# Nanobody mutants against a HEPN AbiU2-like domain-containing protein

The target was a HEPN AbiU2-like domain-containing protein from Burkholderiales.

Target sequence: MQDRTATNTQRSSATIEERLQGVKSAVEAAQDEAILAVQFHETWRPTIADADLRRRMGHSFATHSFHIIRMALRREVLLALMRLWDKDSRAVKVTGIAELLRDKAFFDELVRERASRIGFRFDVTESMRDTLEPKRDQILALVRKYTHGKERPTLLERLTTLRHEQLAHRQTREPTDPAELQHTDEEVEEFYQDTLEIVGLMLSVFLGRAFDIAGDAKDVFQHHAKFFWAAARGERTAGHPFFKPRPE

Starting nanobody, numbered sequentially along the chain: EVQLVESGGGVVQPGGSLRLSCAASGFSISDYLEYWYRQAAGIERELIASIDMKGRTNYVDSVKGRFTISRDNSENTMYLQMNSLRAEDTGLYYCAAENFSVAQTGEPDYWGQGTLVTVSS

Predicted structure:
Amino acid sequence: MQDRTATNTQRSSATIEERLQGVKSAVEAAQDEAILAVQFHETWRPTIADADLRRRMGHSFATHSFHIIRMALRREVLLALMRLWDKDSRAVKVTGIAELLRDKAFFDELVRERASRIGFRFDVTESMRDTLEPKRDQILALVRKYTHGKERPTLLERLTTLRHEQLAHRQTREPTDPAELQHTDEEVEEFYQDTLEIVGLMLSVFLGRAFDIAGDAKDVFQHHAKFFWAAARGERTAGHPFFKPRPE
Amino acid sequence: EVQLVESGGGVVQPGGSLRLSCAASGFSISDYLEYWYRQAAGIERELIASIDMKGRTNYVDSVKGRFTISRDNSENTMYLQMNSLRAEDTGLYYCAAENFSVAQTGEPDYWGQGTLVTVSS
Repeated sequence: MQDRTATNTQRSSATIEERLQGVKSAVEAAQDEAILAVQFHETWRPTIADADLRRRMGHSFATHSFHIIRMALRREVLLALMRLWDKDSRAVKVTGIAELLRDKAFFDELVRERASRIGFRFDVTESMRDTLEPKRDQILALVRKYTHGKERPTLLERLTTLRHEQLAHRQTREPTDPAELQHTDEEVEEFYQDTLEIVGLMLSVFLGRAFDIAGDAKDVFQHHAKFFWAAARGERTAGHPFFKPRPE
Repeated sequence: EVQLVESGGGVVQPGGSLRLSCAASGFSISDYLEYWYRQAAGIERELIASIDMKGRTNYVDSVKGRFTISRDNSENTMYLQMNSLRAEDTGLYYCAAENFSVAQTGEPDYWGQGTLVTVSS
């Protein structure tokens, strides 16, 4: 039953199709990871940006747990970003996807596949290329910003080292010099936003999906986080189970 | 809110001309491929012409040389100039638009409601 001819045909044509399907699956996974990062980021952000929350939680019997939760949320954001940029995983991630987009033969096949339409009489391959090529170039520019920057160590290198120290913290007490691993909240925020933009562009290029992760997902989880922290302060606002609007 | 509206249909004698317009609102046509379809009674809707973001055009053989698709991004409007009209050109004419960045269904994102063209003696 196993036919050597079928195996050869599968390998030659299926290699391109398998690579394209594999990358589309990786882009789907990247979307899920990016949404997870937004969830943690928007829940964490009030803990540093809302002065009333910090004042009330930072000067109470809740202070210790508040700091634990803040630290845990921040850690989860960083870990989600690091997973998206991981070079050592079996799964293809942001840098591996960028390498495939640099391959002219791969990109040309992606354009042809996206331009392929059942029952359509017109050849729209060049129209599709004009749509996808600028987005590919944007992806590559944003990835290069973090892999080929002039600053050494790069932000990505610094975060990779910090992740390794966080995992080893339970096992050793000999961390790398913090000054060499320095990053600022501004640098991390820019990296977060650029990572979301990369994922959004990949959704458009590979899947034809318009999803504004930085805008739409942010708005949803920012809204939820606002009311969660209000409830944590003891406020009963609209959406709280025991909220009672004033009679007017 | 998003809308494509055809106009310019009507009754014309064989050999006559009509100019159809497709005005878009709620989005910019500059990032879209645009299409004209027509539908005669009892027949499936047929793609007859296209124009892309850079002005590349395609036509089916039955209209090539007689119909001209064009677009004016500043007026957010696409046109179909129909010359040397024949009885078989009678039907409902629809405009449609598609952005390749956001759709993989093989169908246009937006459709107009259609404008009737009748070619009769």

All structures and binding effects described here came from computational prediction, and none was measured.

## L33D

The CDR1 replacement L33D ranked far worse than the parent sequence, meaning the best design so far. The nanobody's L33 had rested against target S127, whereas the mutant could not be placed reliably on the target. The likely cost was putting a charge, which prefers water, where a nonpolar side chain had been.

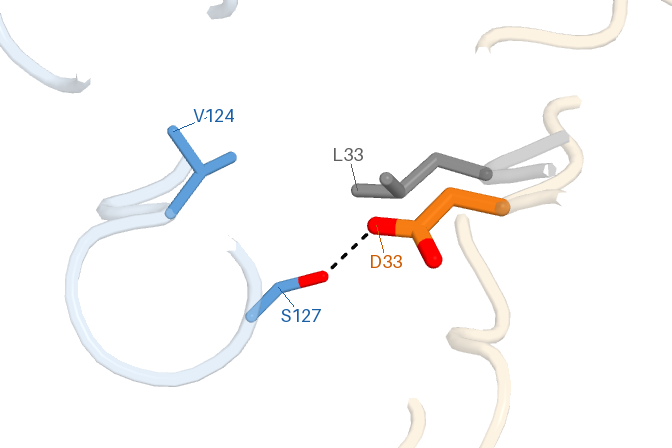
L33D beside target V124 and S127, with the old side chain in gray, the new one in orange and target residues in blue. In every panel, a dashed line is a polar contact in that particular model; some don't hold up in repeat predictions, and the text doesn't count them.

## Y35L

Y35L, also in CDR1, ranked about level with the parent sequence and was not kept. Leucine lay against target F120 as tyrosine had. Nanobody L33 also reached F120, and G106 gained a backbone hydrogen bond with target I118. Nonpolar contact seemed sufficient at position 35, without a ring or hydroxyl.

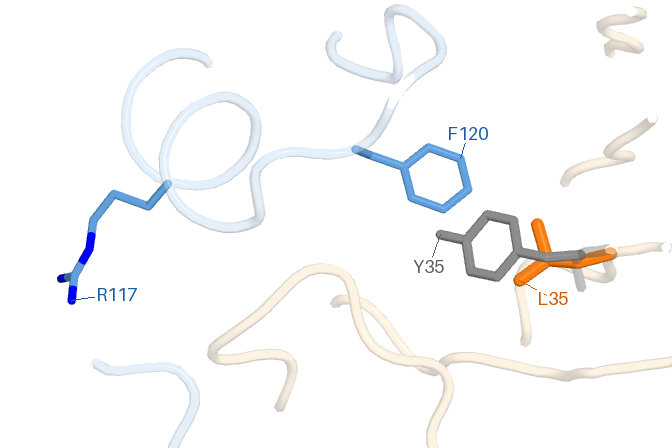
Y35L with target R117 and F120.

## F100Y

With F100Y in CDR3, the nanobody was expected to be a far weaker binder. F100 had nestled among target V124, S127, M128 and T131 while its backbone hydrogen-bonded to R114. The mutant had no dependable binding pose. Tyrosine adds only a hydroxyl, so this largely nonpolar patch probably lacked either room or a partner for it.

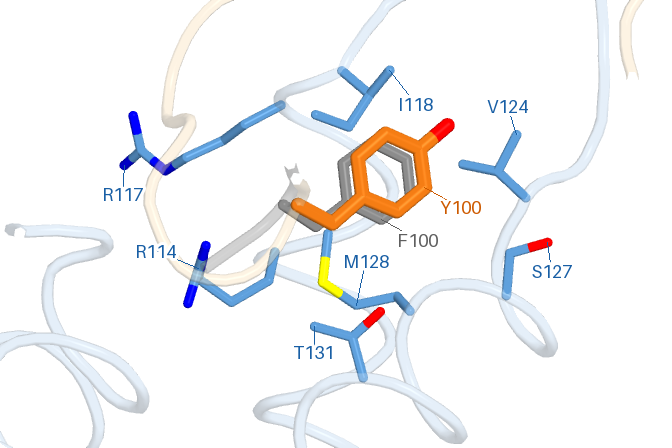
F100Y among target R114, V124, S127, M128 and T131.

## S50K/E98K

The double mutant S50K/E98K ranked far worse. In the parent sequence, S50 in CDR2 touched target F122, and E98 in CDR3 formed a salt bridge with target R117. No convincing complex emerged with the lysines. K50 may have crowded F122, and K98 may have repelled R117, but their effects could not be separated.

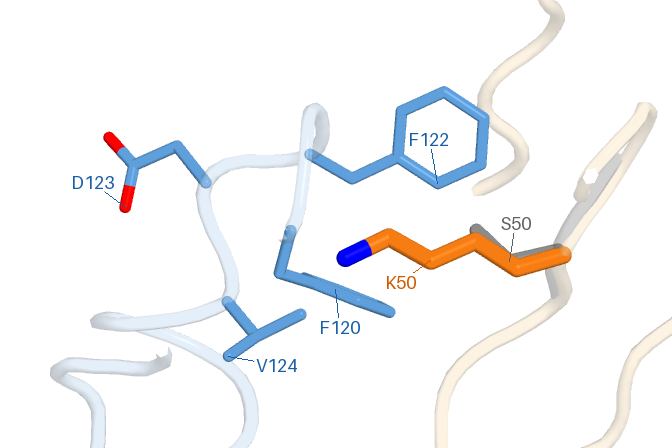
S50K near target F120, F122, D123 and V124, with the mutant laid onto the earlier design's pose.

## M53E/F100L

M53E/F100L was expected to be a weaker binder than the parent sequence. M53 in CDR2 had only grazed target S127, D130 and T131, and glutamate there made a hydrogen bond to T131. L100 retained the backbone bond to target R114 and most of the phenylalanine's packing, exchanging V124 for I118. Negative charge near target D130 might have outweighed the new hydrogen bond, although neither replacement was tested alone.

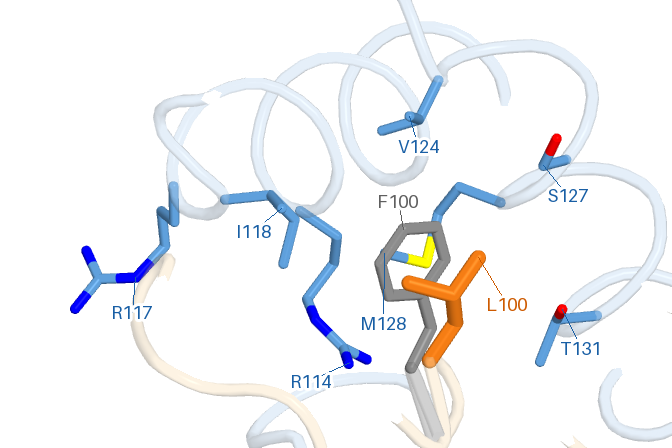
F100L with target R114, I118, V124, S127, M128 and T131.

## Y59L/F100M

Combining Y59L with F100M left the ranking essentially unchanged, and the parent sequence stayed. Position 59 in CDR2 only brushed target F122 with either side chain. M100 preserved the phenylalanine's contacts and added target I118, suggesting that a flexible nonpolar chain could stand in for the ring.

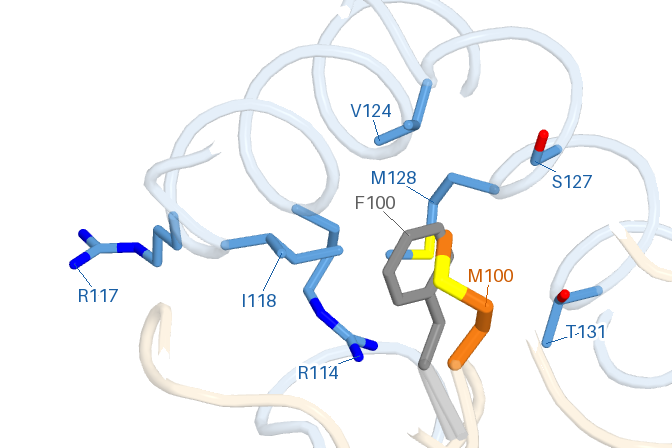
F100M among target R114, I118, V124, S127, M128 and T131.

## R56S

R56S in CDR2 ranked far worse. The arginine had lain along target E126 and formed a salt bridge with D130, and without it the nanobody's placement became uncertain. Serine is short and neutral, so it presumably could neither reach this acidic patch nor complement its charge.

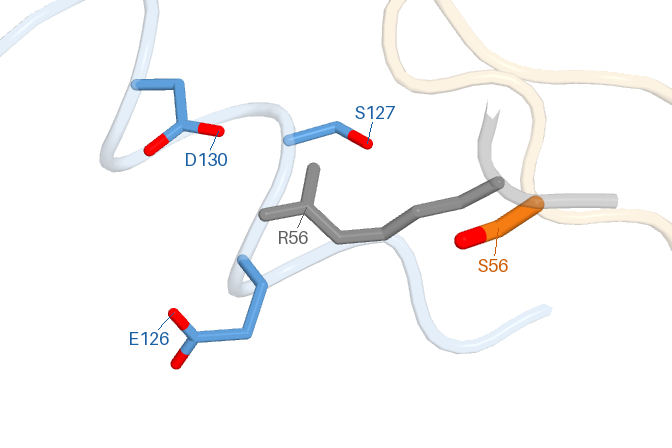
R56S with target E126, S127 and D130.

## S101N

A far weaker binder was also expected from S101N in CDR3. The serine's backbone had hydrogen-bonded to target S204, while the mutant yielded no trustworthy pose. A backbone contact did not readily explain such sensitivity to the side chain, though the larger polar amide may have been hard to accommodate.

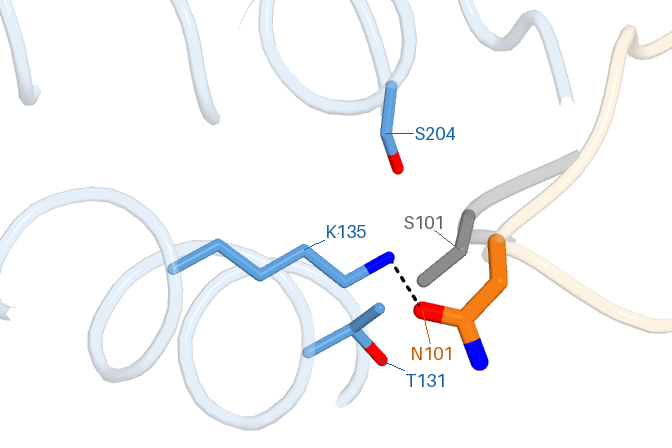
S101N near target T131, K135 and S204.

## F100L/V102Y

F100L/V102Y ranked far better and became the parent sequence. V102 in CDR3 had contacted target A210, but tyrosine spread across S204, G208, R209 and A210 and hydrogen-bonded to K135. L100 again traded target V124 for I118.

Nearby, nanobody S101 gained hydrogen bonds to target K135 and, through its backbone, R114. Framework residue L47 reached target R121, which V60 released, while nanobody Y35 and L47 lost contact with target F120. The tyrosine's broad face offered a plausible explanation for the gain, but the result belonged to the pair.

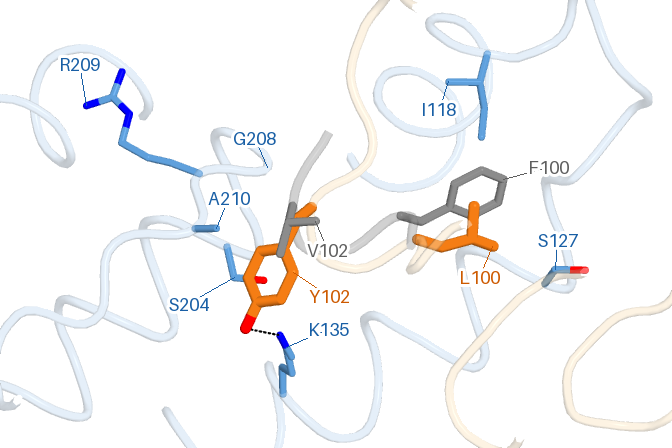
F100L/V102Y with target I118, S127, K135, S204, G208, R209 and A210.

## G106E

G106E in CDR3 ranked about the same as the new parent sequence and was left out. Glutamate kept the backbone hydrogen bond to target R121 and leaned against I118 and G119, while nanobody A103 lost its contact with I118. The gain and loss may have cancelled out.

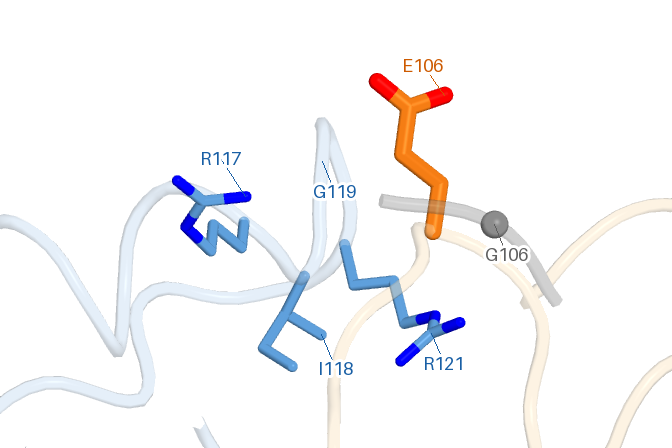
G106E near target R117, I118, G119 and R121, with the old binder laid onto the new pose.

## Y102H/A103E

The CDR3 mutant Y102H/A103E was expected to be a weaker binder. Histidine lost the tyrosine's packing and its bond to target K135, making only a backbone hydrogen bond to R114. Position 103 moved from target I118 to G208, where it packed and formed a backbone hydrogen bond.

The neighbors shifted too. Nanobody Q104 left the backbone of target L207 and G208 for R114, R117 and I118, and S101 lost its bond to target S204. The new contacts apparently did not repay the losses, though either replacement could have been responsible.

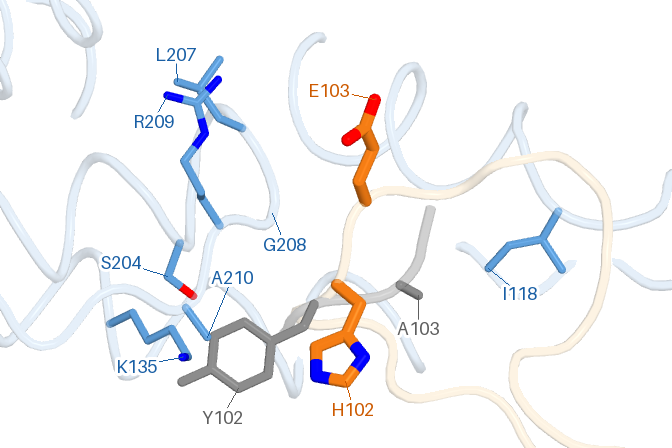
Y102H/A103E with target I118, K135, S204 and L207 through A210.

## Y102P

Y102P ranked far worse. Proline merely skimmed target R114 and G208, giving up the tyrosine's broad packing and hydrogen bond. Nanobody L47 also lost target R121, and A103 lost target I118. This supported a need for a large side chain at 102, although proline's rigid backbone may also have distorted the loop.

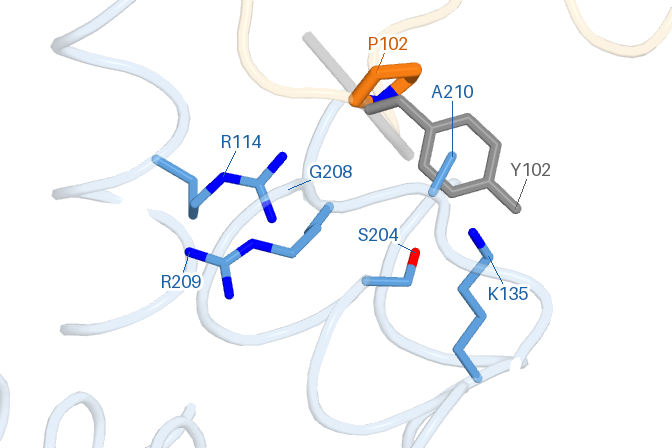
Y102P with target R114, K135, S204, G208, R209 and A210.

## S101L

S101L was expected to be a stronger binder and was carried forward. Leucine kept the backbone hydrogen bond to target R114, gave up the bonds to S204 and K135, and instead settled against T131, K135 and S204.

Polar residues such as threonine and lysine still offer carbon surface for packing. That could explain why leucine was favored where the similarly sized asparagine was not, although the two were tested in different parent sequences.

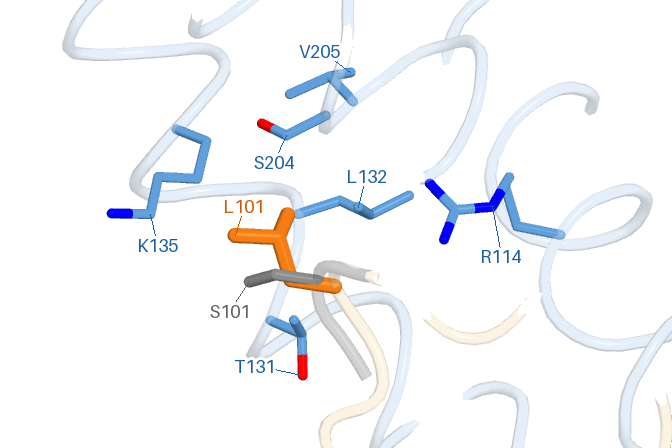
S101L among target R114, T131, L132, K135, S204 and V205.

## E107G

E107G in CDR3 made no appreciable difference to the ranking and was not adopted. The glutamate had no persistent contact with the target, and glycine only grazed target R121, consistent with a position at the margin of the interface.

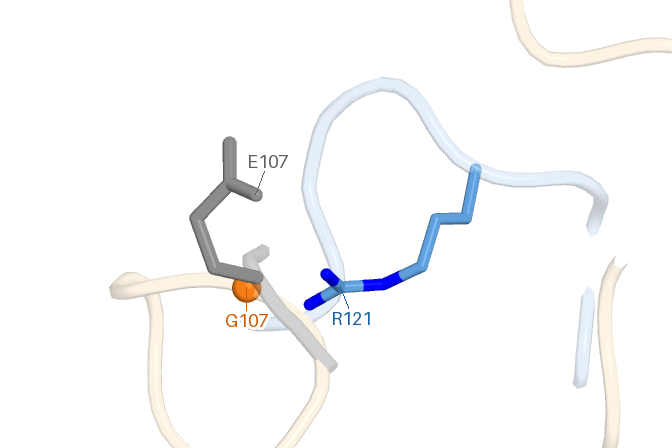
E107G beside target R121.

## E98L

E98L ranked better and joined the parent sequence. By this stage, E98 no longer formed its original salt bridge with target R117, and both glutamate and leucine made only glancing contact with target I118.

Direct contacts therefore did not explain the gain. Elsewhere, nanobody L33 met target F120 and G106 formed a backbone hydrogen bond with target I118, while K54 lost its salt bridge to target D130. Removing a charge that lacked a target partner may have helped the loops settle.

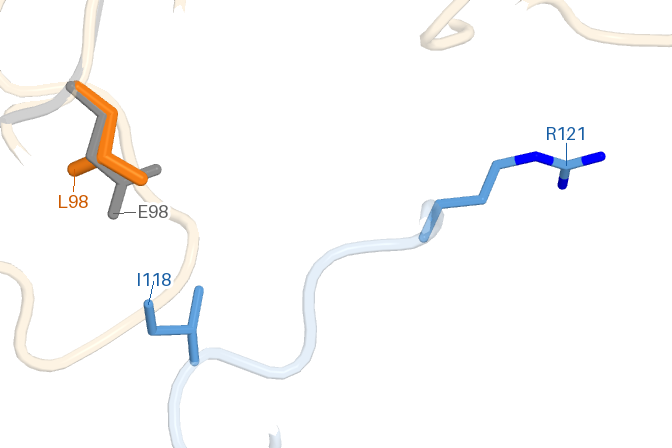
E98L with target I118 and R121.

## R56N/N58F

The CDR2 mutant R56N/N58F ranked worse and was set aside. N56 made no lasting target contact, forfeiting the arginine's interactions with E126 and D130. F58 touched target R121 as well as the F122 that asparagine had contacted.

Nanobody K54 regained its salt bridge to target D130, D52 was no longer close to that like charge, and L100 reached target I118. However, framework residues L47 and V60 lost target F120 and F122, respectively. Given the R56S result, losing the arginine was the likelier cause, but the effect of N58F alone remained unknown.

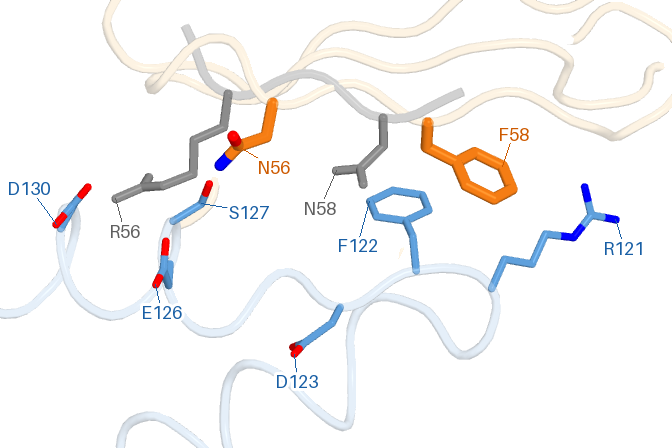
R56N/N58F with target R121, F122, E126 and D130.

## The final sequence: E98L/F100L/S101L/V102Y

The best design overall carried E98L/F100L/S101L/V102Y, all in CDR3. It ranked far better than the starting nanobody, and its interface was predicted with confidence.

Final sequence: EVQLVESGGGVVQPGGSLRLSCAASGFSISDYLEYWYRQAAGIERELIASIDMKGRTNYVDSVKGRFTISRDNSENTMYLQMNSLRAEDTGLYYCAALNLLYAQTGEPDYWGQGTLVTVSS

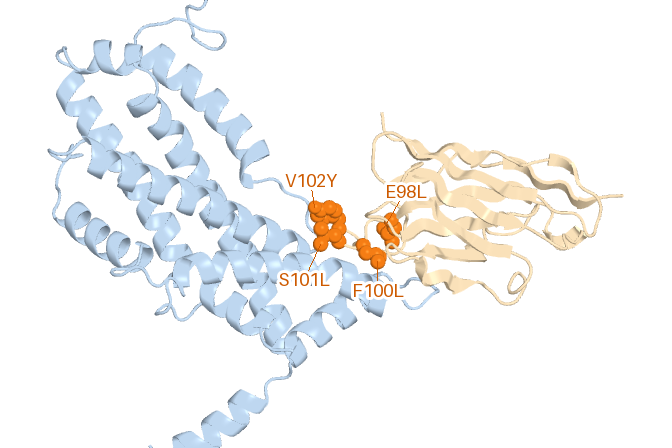
The final complex, with the target in pale blue, the nanobody in pale orange and the side chains that differ from the start as orange spheres.

## What the predictions favored

The predictions favored a largely nonpolar stretch at nanobody positions 100 to 102, anchored by backbone hydrogen bonds to target R114. Position 100 suited a hydrophobic side chain, such as leucine, phenylalanine or methionine, against target S127, M128 and T131. Position 101 favored leucine against target T131, K135 and S204. The best designs had tyrosine at 102, finally covering target S204, R209 and A210. Its hydrogen bond to K135 did not persist, suggesting that the ring's surface mattered more. In this setting, leucine was also preferred to glutamate at 98.

Outside CDR3, the predictions favored arginine at 56, facing target E126 and D130. Nanobody L33, Y35, L47, S50, N58 and V60 surrounded the target's F120 to F122 loop, while positions 35, 59, 106 and 107 tolerated the replacements tried without benefit.

The changes to avoid were aspartate at 33, a short neutral residue at 56, tyrosine at 100, asparagine at 101 and proline at 102. Lysines at 50 and 98, glutamate at 53 or 103, and histidine at 102 were also suspect, though each appeared only in a double mutant.